The target is L-dopachrome isomerase from Agaricomycetes fungi, in a sequence that may represent just one domain of the enzyme. The binding site combines helical surfaces with neighbouring loops and the start of the chain, and the binder is an 87-residue miniprotein that meets it with two helices. All structures and binding effects here are computational predictions, with no experimental measurements behind them.

Target sequence: MPTLSLTSNIDVTDKFLKKFSEFAAKELGKPESLIMVDYTHNSRLMFKGVLTKPCFLLRIDSLGNITPETNEIYSKAFSDLLTQELGIDYDSGYIIFNDPGKANYGYKSTTFESIPVP

Starting binder: GSKKPDPSLSEEEYYALFFALIEELFKAQEELIAIARAALKNGLSEEAIKEYYEAKDQIYERQEELMKEYEEAREEEEEEEEEEEEG

Backbone model:
């Protein structure tokens, strides 16, 4: 049930997006069929007051696996991927982690809180 | 009248099965969190990180398998419904 929103001032290929989705599923430990990747190319994304250096903003909204401990691991893994695949320096963006809560995440005309716990 | 379920599961049974798989996923994530917590206590040593990734890969493979089996059962039911309509 992760939604990953990736914004960058560089464009990406469909091949990268497929790799990113597969990587995210494996890294977050969730089936890829429950992953949503929302990529935005924003040529005006600005970091450190600079428009011309490649940069990124990654938001990960995920249920049940967002903790200080796992986030340390995720931050390294996703930063490494972005450097390896896109050439974006590890210090040229932010990763924001959020667990929205089961009752705040809708799917199949209900929420993830509806699973049989009152 | 109500119609007999197709030879596999009813819509209500598939709905319940999906959320049972989600509950299993949540439980597996709690186990993985405990391993991540232990890894940080060890300063993210190379050995602790390998143990974490081994556990994560096992959980990932199991959850992918379960979700794939669920999706295949749904697709098989759809094919049987189409054959009945054509026949």
């Amino acid at each position: 049930m992760p939604t990953l929103s990736l914004t960058s001032n560089i464009d990406v290929t469909d091949k990268f997006l497929k790799k990113f989705s597969e990587f995210a599923a494996k890294e977050l430990g969730k089936p890829e069929s429950l992953i949503m990747v929302d990529y935005t190319h924003n040529s005006r994304l600005m970091f450190k007051g600079v428009l011309t250096k490649p940069c990124f903003l990654l938001r990960i909204d995920s249920l049940g696996n967002i903790t200080p401990e796992t986030n340390e691991i995720y931050s390294k893994a996703f930063s490494d991927l972005l450097t390896q695949e896109l050439g974006i320096d590890y210090d040229s963006g932010y990763i924001i982690f959020n667990d929205p809560g089961k009752a705040n995440y809708g799917y199949k005309s209900t929420t993830f809180e509806s699973i049989p716990v009152p | 009248g109500s119609k007999k379920p197709d030879p596999s599961l009813s819509e209500e049974e598939y709905y319940a099965l999906f959320f049972a798989l989600i509950e299993e996923l949540f439980k597996a994530q709690e186990e993985l969190i405990a391993i991540a917590r232990a890894a940080l206590k060890n300063g993210l040593s190379e050995e602790a990180i390998k143990e974490y990734y081994e556990a994560k890969d096992q959980i990932y493979e199991r959850q992918e398998e379960l979700m794939k089996e669920y999706e295949e059962a749904r697709e098989e039911e759809e094919e049987e419904e189409e054959e009945e309509e054509e026949g």

In the starting model, the binder's first helix lays Phe18, Phe19, Ile22, Leu25 and Phe26 against the target, then continues toward target Glu69. Its second helix covers target residues 25 to 33 and reaches target Ile73. Every mutation is in the binder, and each mutant is built from, and compared with, the best design so far.

Phe18→Leu/Tyr52→Ser/Tyr60→Ile ranks far worse. In the starting design, Phe18 lies against target Leu34, Tyr107 and Lys108, Tyr52 against target Ile73, and Tyr60 against target Ala25, Lys26 and Lys30. With these rings gone, the mutant cannot be placed reliably on the target, and no single mutation can be blamed.

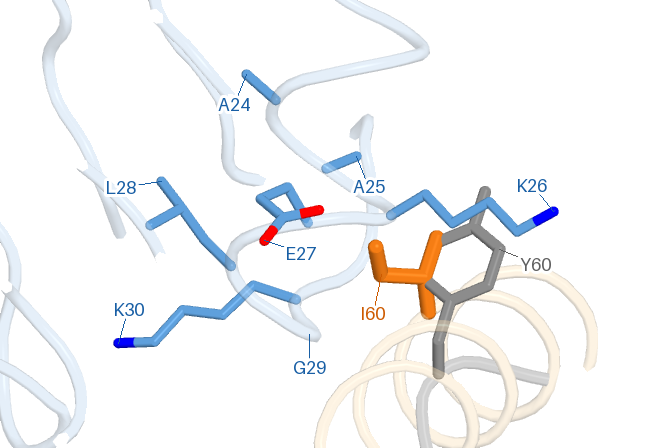
Tyr60→Ile, overlaid on the earlier design's pose near target Ala25, Lys26 and Lys30, with the old side chain gray, the new one orange and target residues blue. These views use one predicted model apiece and draw its polar contacts as dashes; the text counts only contacts that most of the models share.

Tyr52→Val/Asp57→Ser/Glu64→Lys is predicted to weaken binding greatly, and its position on the target is uncertain. Asp57 only grazes target Lys26, while Glu64 rests on target Pro31 and hydrogen-bonds to the backbone of target Glu32. Lysine might seem a better neighbour for that acid, but any benefit is hidden in a mutant that also strips the ring from position 52.

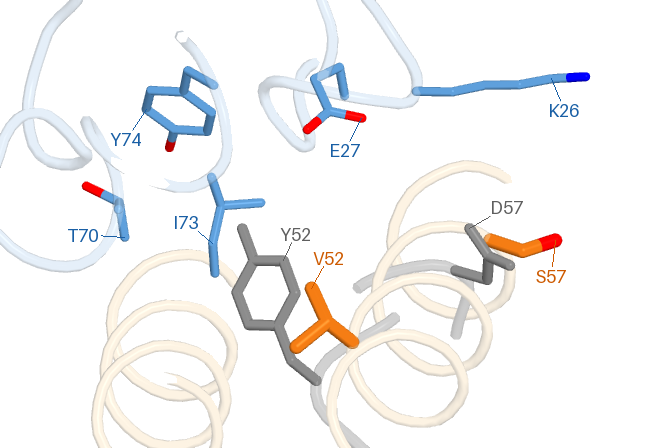
Tyr52→Val and Asp57→Ser, with target Lys26, Glu27 and Ile73.

Tyr60→Leu alone ranks far worse, again without a dependable binding geometry. Leucine is hydrophobic, but it probably cannot replace the broad, flat face that tyrosine presents to target Ala25, Lys26 and Lys30.

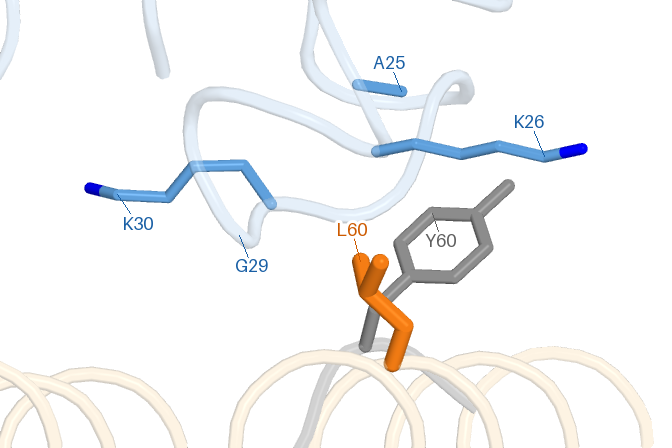
Tyr60→Leu beside target Ala25, Lys26, Gly29 and Lys30.

Ile59→His ranks about the same. Isoleucine on the second helix only brushes target Gly29, and histidine makes no lasting contact, so there seems little to lose here.

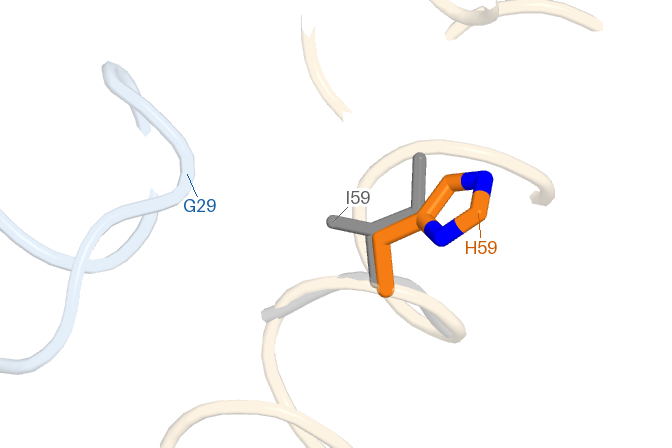
Ile59→His near target Gly29.

Phe26→Asn is expected to hurt. The phenylalanine sits among target Met1, Leu63 and Lys102, whereas the small, polar asparagine only skims target Val117 and Pro118. The binder moves, and its Phe18 leaves target Leu34, Tyr107 and Lys108 for Pro116. This suggests that the ring at 26 helps hold the whole first helix in place.

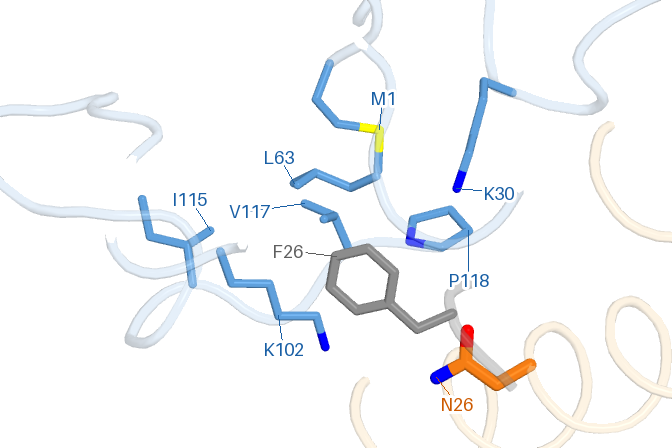
Phe26→Asn with target Met1, Leu63, Lys102, Val117 and Pro118.

Leu40→Val is predicted to strengthen binding, and this mutant becomes the best design so far. Leucine, far along the first helix, touches target Glu69 and Glu72, while valine touches only Glu69. Binder Gln29 also loses contact with target Asn65. These losses do not explain the gain, though a smaller hydrophobic group may sit more comfortably beside the acids.

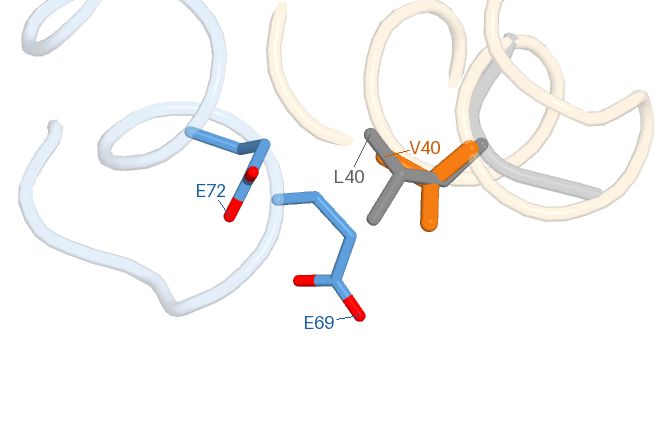
Leu40→Val beside target Glu69 and Glu72.

With Val40 carried forward, Arg37→Lys leaves predicted binding essentially unchanged. Both side chains lie against target Glu69 and form a salt bridge with it, so either positive group appears to serve. Arginine stays for now.

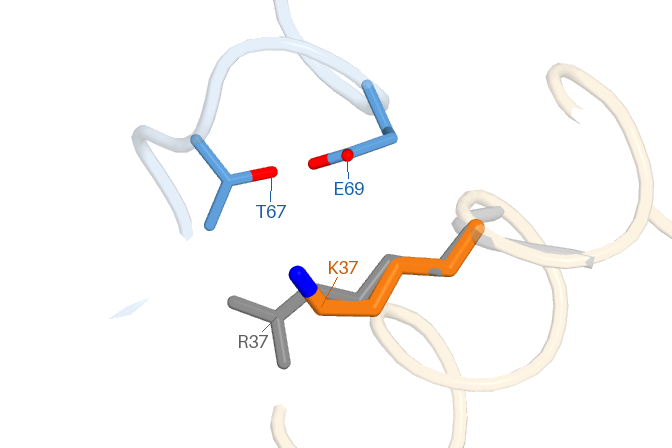
Arg37→Lys with target Thr67 and Glu69.

Gln29→Asp ranks about level and is not kept. Glutamine, on the first helix, hydrogen-bonds to the backbone of target Gly29 and leans on target Lys30. Aspartate instead forms a salt bridge with Lys30 and touches target Gly64 and Asn65, while binder Leu25 loses its own contact with Lys30. A new salt bridge need not be a net gain when it displaces other interactions.

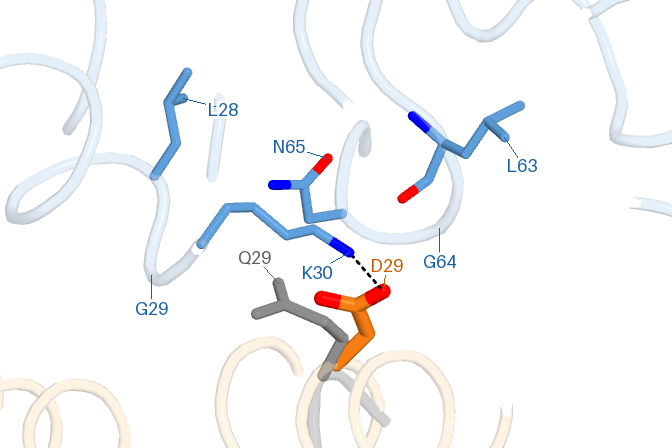
Gln29→Asp among target Gly29, Lys30, Gly64 and Asn65.

Arg37→Glu/Val40→Lys/Lys56→Tyr is expected to hurt badly, and yields no trustworthy model of the complex. It replaces the salt-bridge partner of target Glu69 with a like charge and puts a long, charged chain where valine met the same residue. It also removes Lys56, which runs along target Lys26 and Glu27 and hydrogen-bonds to the former's backbone. Any of these could contribute.

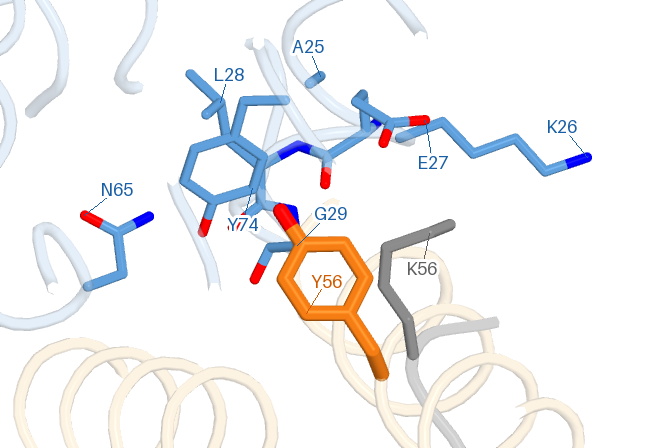
Lys56→Tyr, overlaid on the earlier design's pose near target Lys26 and Glu27.

Phe19→Gly ranks far worse. In the best design so far, this ring covers target Thr110, Phe112 and Pro116, and glycine keeps none of those contacts. The binder settles differently, again pulling its Phe18 away from target Leu34, Tyr107 and Lys108. Lost hydrophobic contact is a likely cause, and glycine may also loosen the helix.

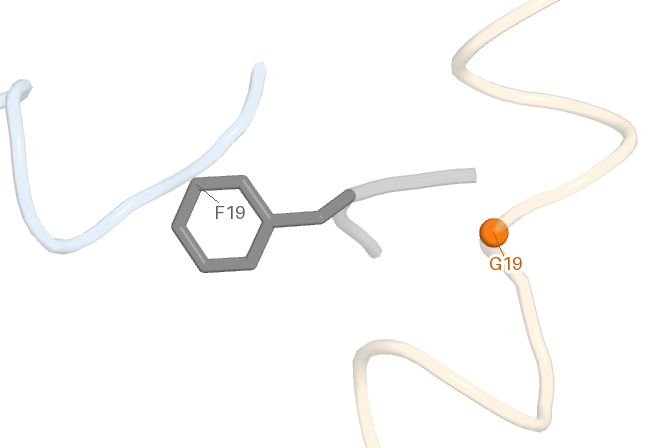
Phe19→Gly, with the old binder overlaid on the new pose and no target residue close enough to draw.

For Tyr15→Thr/Tyr52→Val/Met67→Val, binding is predicted to weaken sharply, with no reliable placement of the binder. Tyr15 had touched target Lys108 and Pro116, Tyr52 target Ile73, and Met67 target Pro31 and Leu34. The replacements are all short and β-branched, which may cost both reach and helix stability. Every mutant lacking Tyr52 has fared poorly, but none changes it alone.

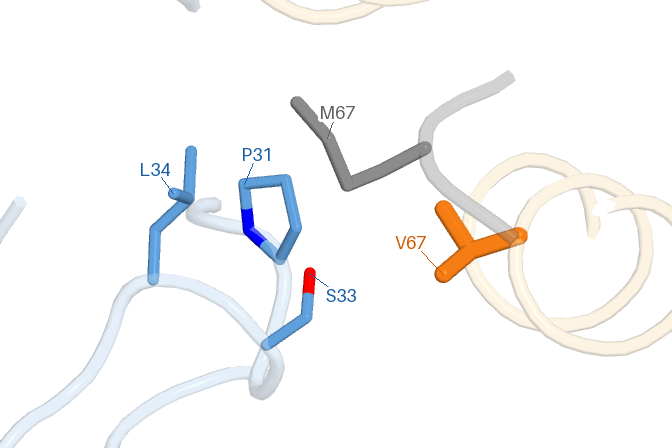
Met67→Val near target Pro31, Ser33 and Leu34.

Tyr60→His ranks worse. Histidine stays against target Ala25 and Lys26 and adds hydrogen bonds to the backbone of target Ala25 and Lys30, but gives up tyrosine's close fit over target Gly29 and Lys30. The hydrogen bonds apparently do not make up for a smaller, more polar ring.

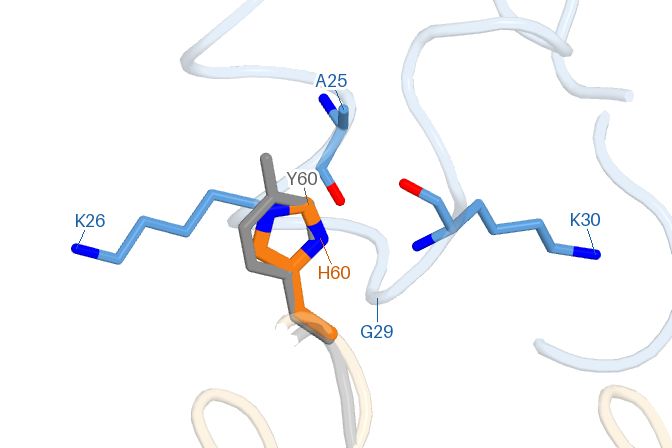
Tyr60→His with target Ala25, Lys26, Gly29 and Lys30.

Ile59→Leu is expected to make little difference and is set aside. Either residue only just reaches target Gly29. Binder Leu25 and Tyr60 shed some contacts with the target's 29 to 31 loop, at no evident cost.

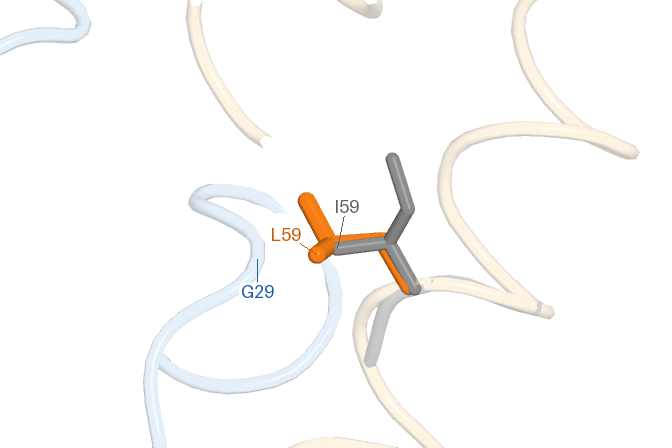
Ile59→Leu near target Gly29.

Phe19→Gly/Ile35→Leu/Glu64→Gln is predicted to weaken binding. Position 35 is clear of the target before and after, while Gln64 loses glutamate's contacts with target Pro31 and Glu32. The ring at 19 is gone and binder Phe18 is displaced, as with Phe19→Gly alone. The contacts do not explain why the penalty is milder this time.

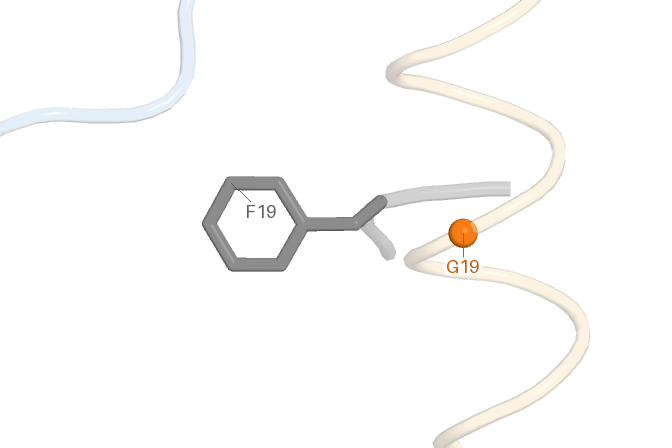
Phe19→Gly in this mutant, with the old binder overlaid on the new pose and no target residue within drawing range.

Ala16→Gly/Phe26→Tyr/Glu64→Asp ranks much worse. Tyr26 meets target Val117 instead of Met1, Leu63 and Lys102, and binder Phe19 and Ile22 both lose target Phe112. Gly16 gives up a faint contact with target Pro116, and Asp64 no longer reaches target Pro31 or Glu32. The added hydroxyl at 26 may suit its hydrophobic surroundings poorly, but the mutant does not isolate that effect.

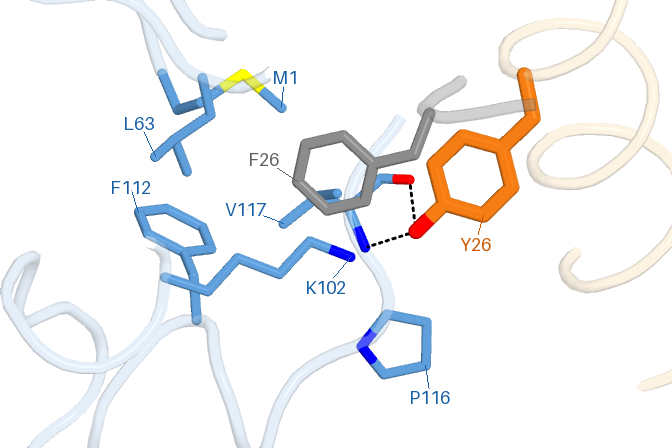
Phe26→Tyr with target Met1, Leu63, Lys102, Phe112 and Val117.

Tyr15→Gln/Arg37→Lys/Tyr60→Phe is expected to help, and all three mutations pass into the best design so far. Gln15 trades tyrosine's contacts with target Lys108 and Pro116 for a hydrogen bond to the Lys108 backbone. Lys37 preserves the salt bridge to target Glu69. Phe60 covers target Ala25, Lys26, Gly29 and Lys30 just as tyrosine did, suggesting that the hydroxyl is dispensable. Since Arg37→Lys alone was neutral, the gain plausibly involves position 15, position 60 or both.

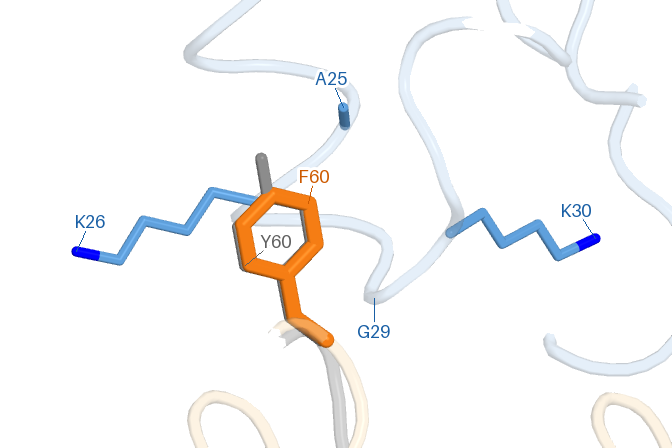
Tyr60→Phe against target Ala25, Lys26, Gly29 and Lys30.

Phe26→Leu/Asp57→Ala/Met67→Pro ranks far worse. Leu26 still reaches target Met1, Leu63 and Lys102, Pro67 still touches target Pro31 and Leu34, and Ala57 loses only a glancing contact with target Lys26. Binder Leu25 slips off target Met1 and Lys30, although binder Glu23 gains a salt bridge to target Lys102. These modest changes hardly explain so large a drop; proline may strain the second helix, or leucine may fill its site less well.

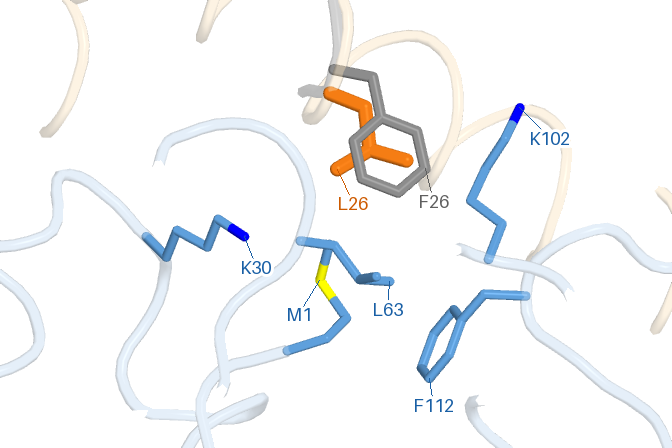
Phe26→Leu among target Met1, Leu63, Lys102 and Phe112.

The best design overall carries Tyr15→Gln/Arg37→Lys/Leu40→Val/Tyr60→Phe. It ranks far better than the starting binder, and its interface is predicted with confidence.

Final binder: GSKKPDPSLSEEEYQALFFALIEELFKAQEELIAIAKAAVKNGLSEEAIKEYYEAKDQIFERQEELMKEYEEAREEEEEEEEEEEEG

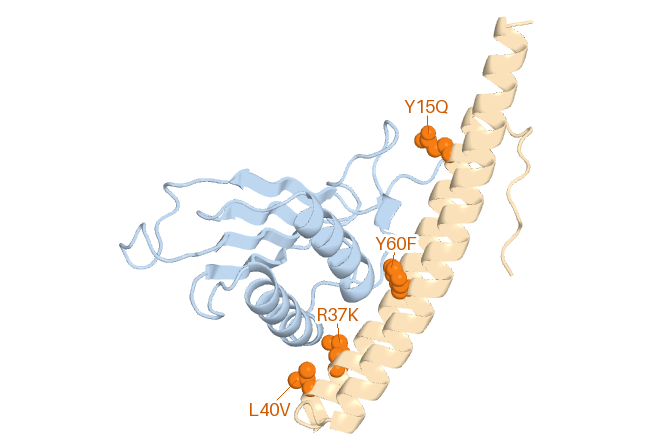
The final complex, with the target pale blue, the binder pale orange and the side chains that differ from the start as orange spheres.

For this target, the predictions favor aromatic rings at three binder positions: phenylalanine at 19 against target Thr110 and Phe112, phenylalanine at 26 among target Met1, Leu63 and Lys102, and phenylalanine or tyrosine at 60 over target Ala25, Lys26, Gly29 and Lys30. Binder Phe18, Tyr52, Lys56, Glu64 and Met67 also line the interface and seem worth keeping, though they were changed only in combinations.

Beside target Glu69, the predictions favor a positive side chain at binder position 37 and valine over leucine at 40. Glutamine fits at 15, position 29 accepts glutamine or aspartate, and position 59 tolerates both replacements tried. They argue against swapping the central rings for smaller or more polar side chains, even when new hydrogen bonds appear, and, less directly, against putting glycine or proline into the binding helices.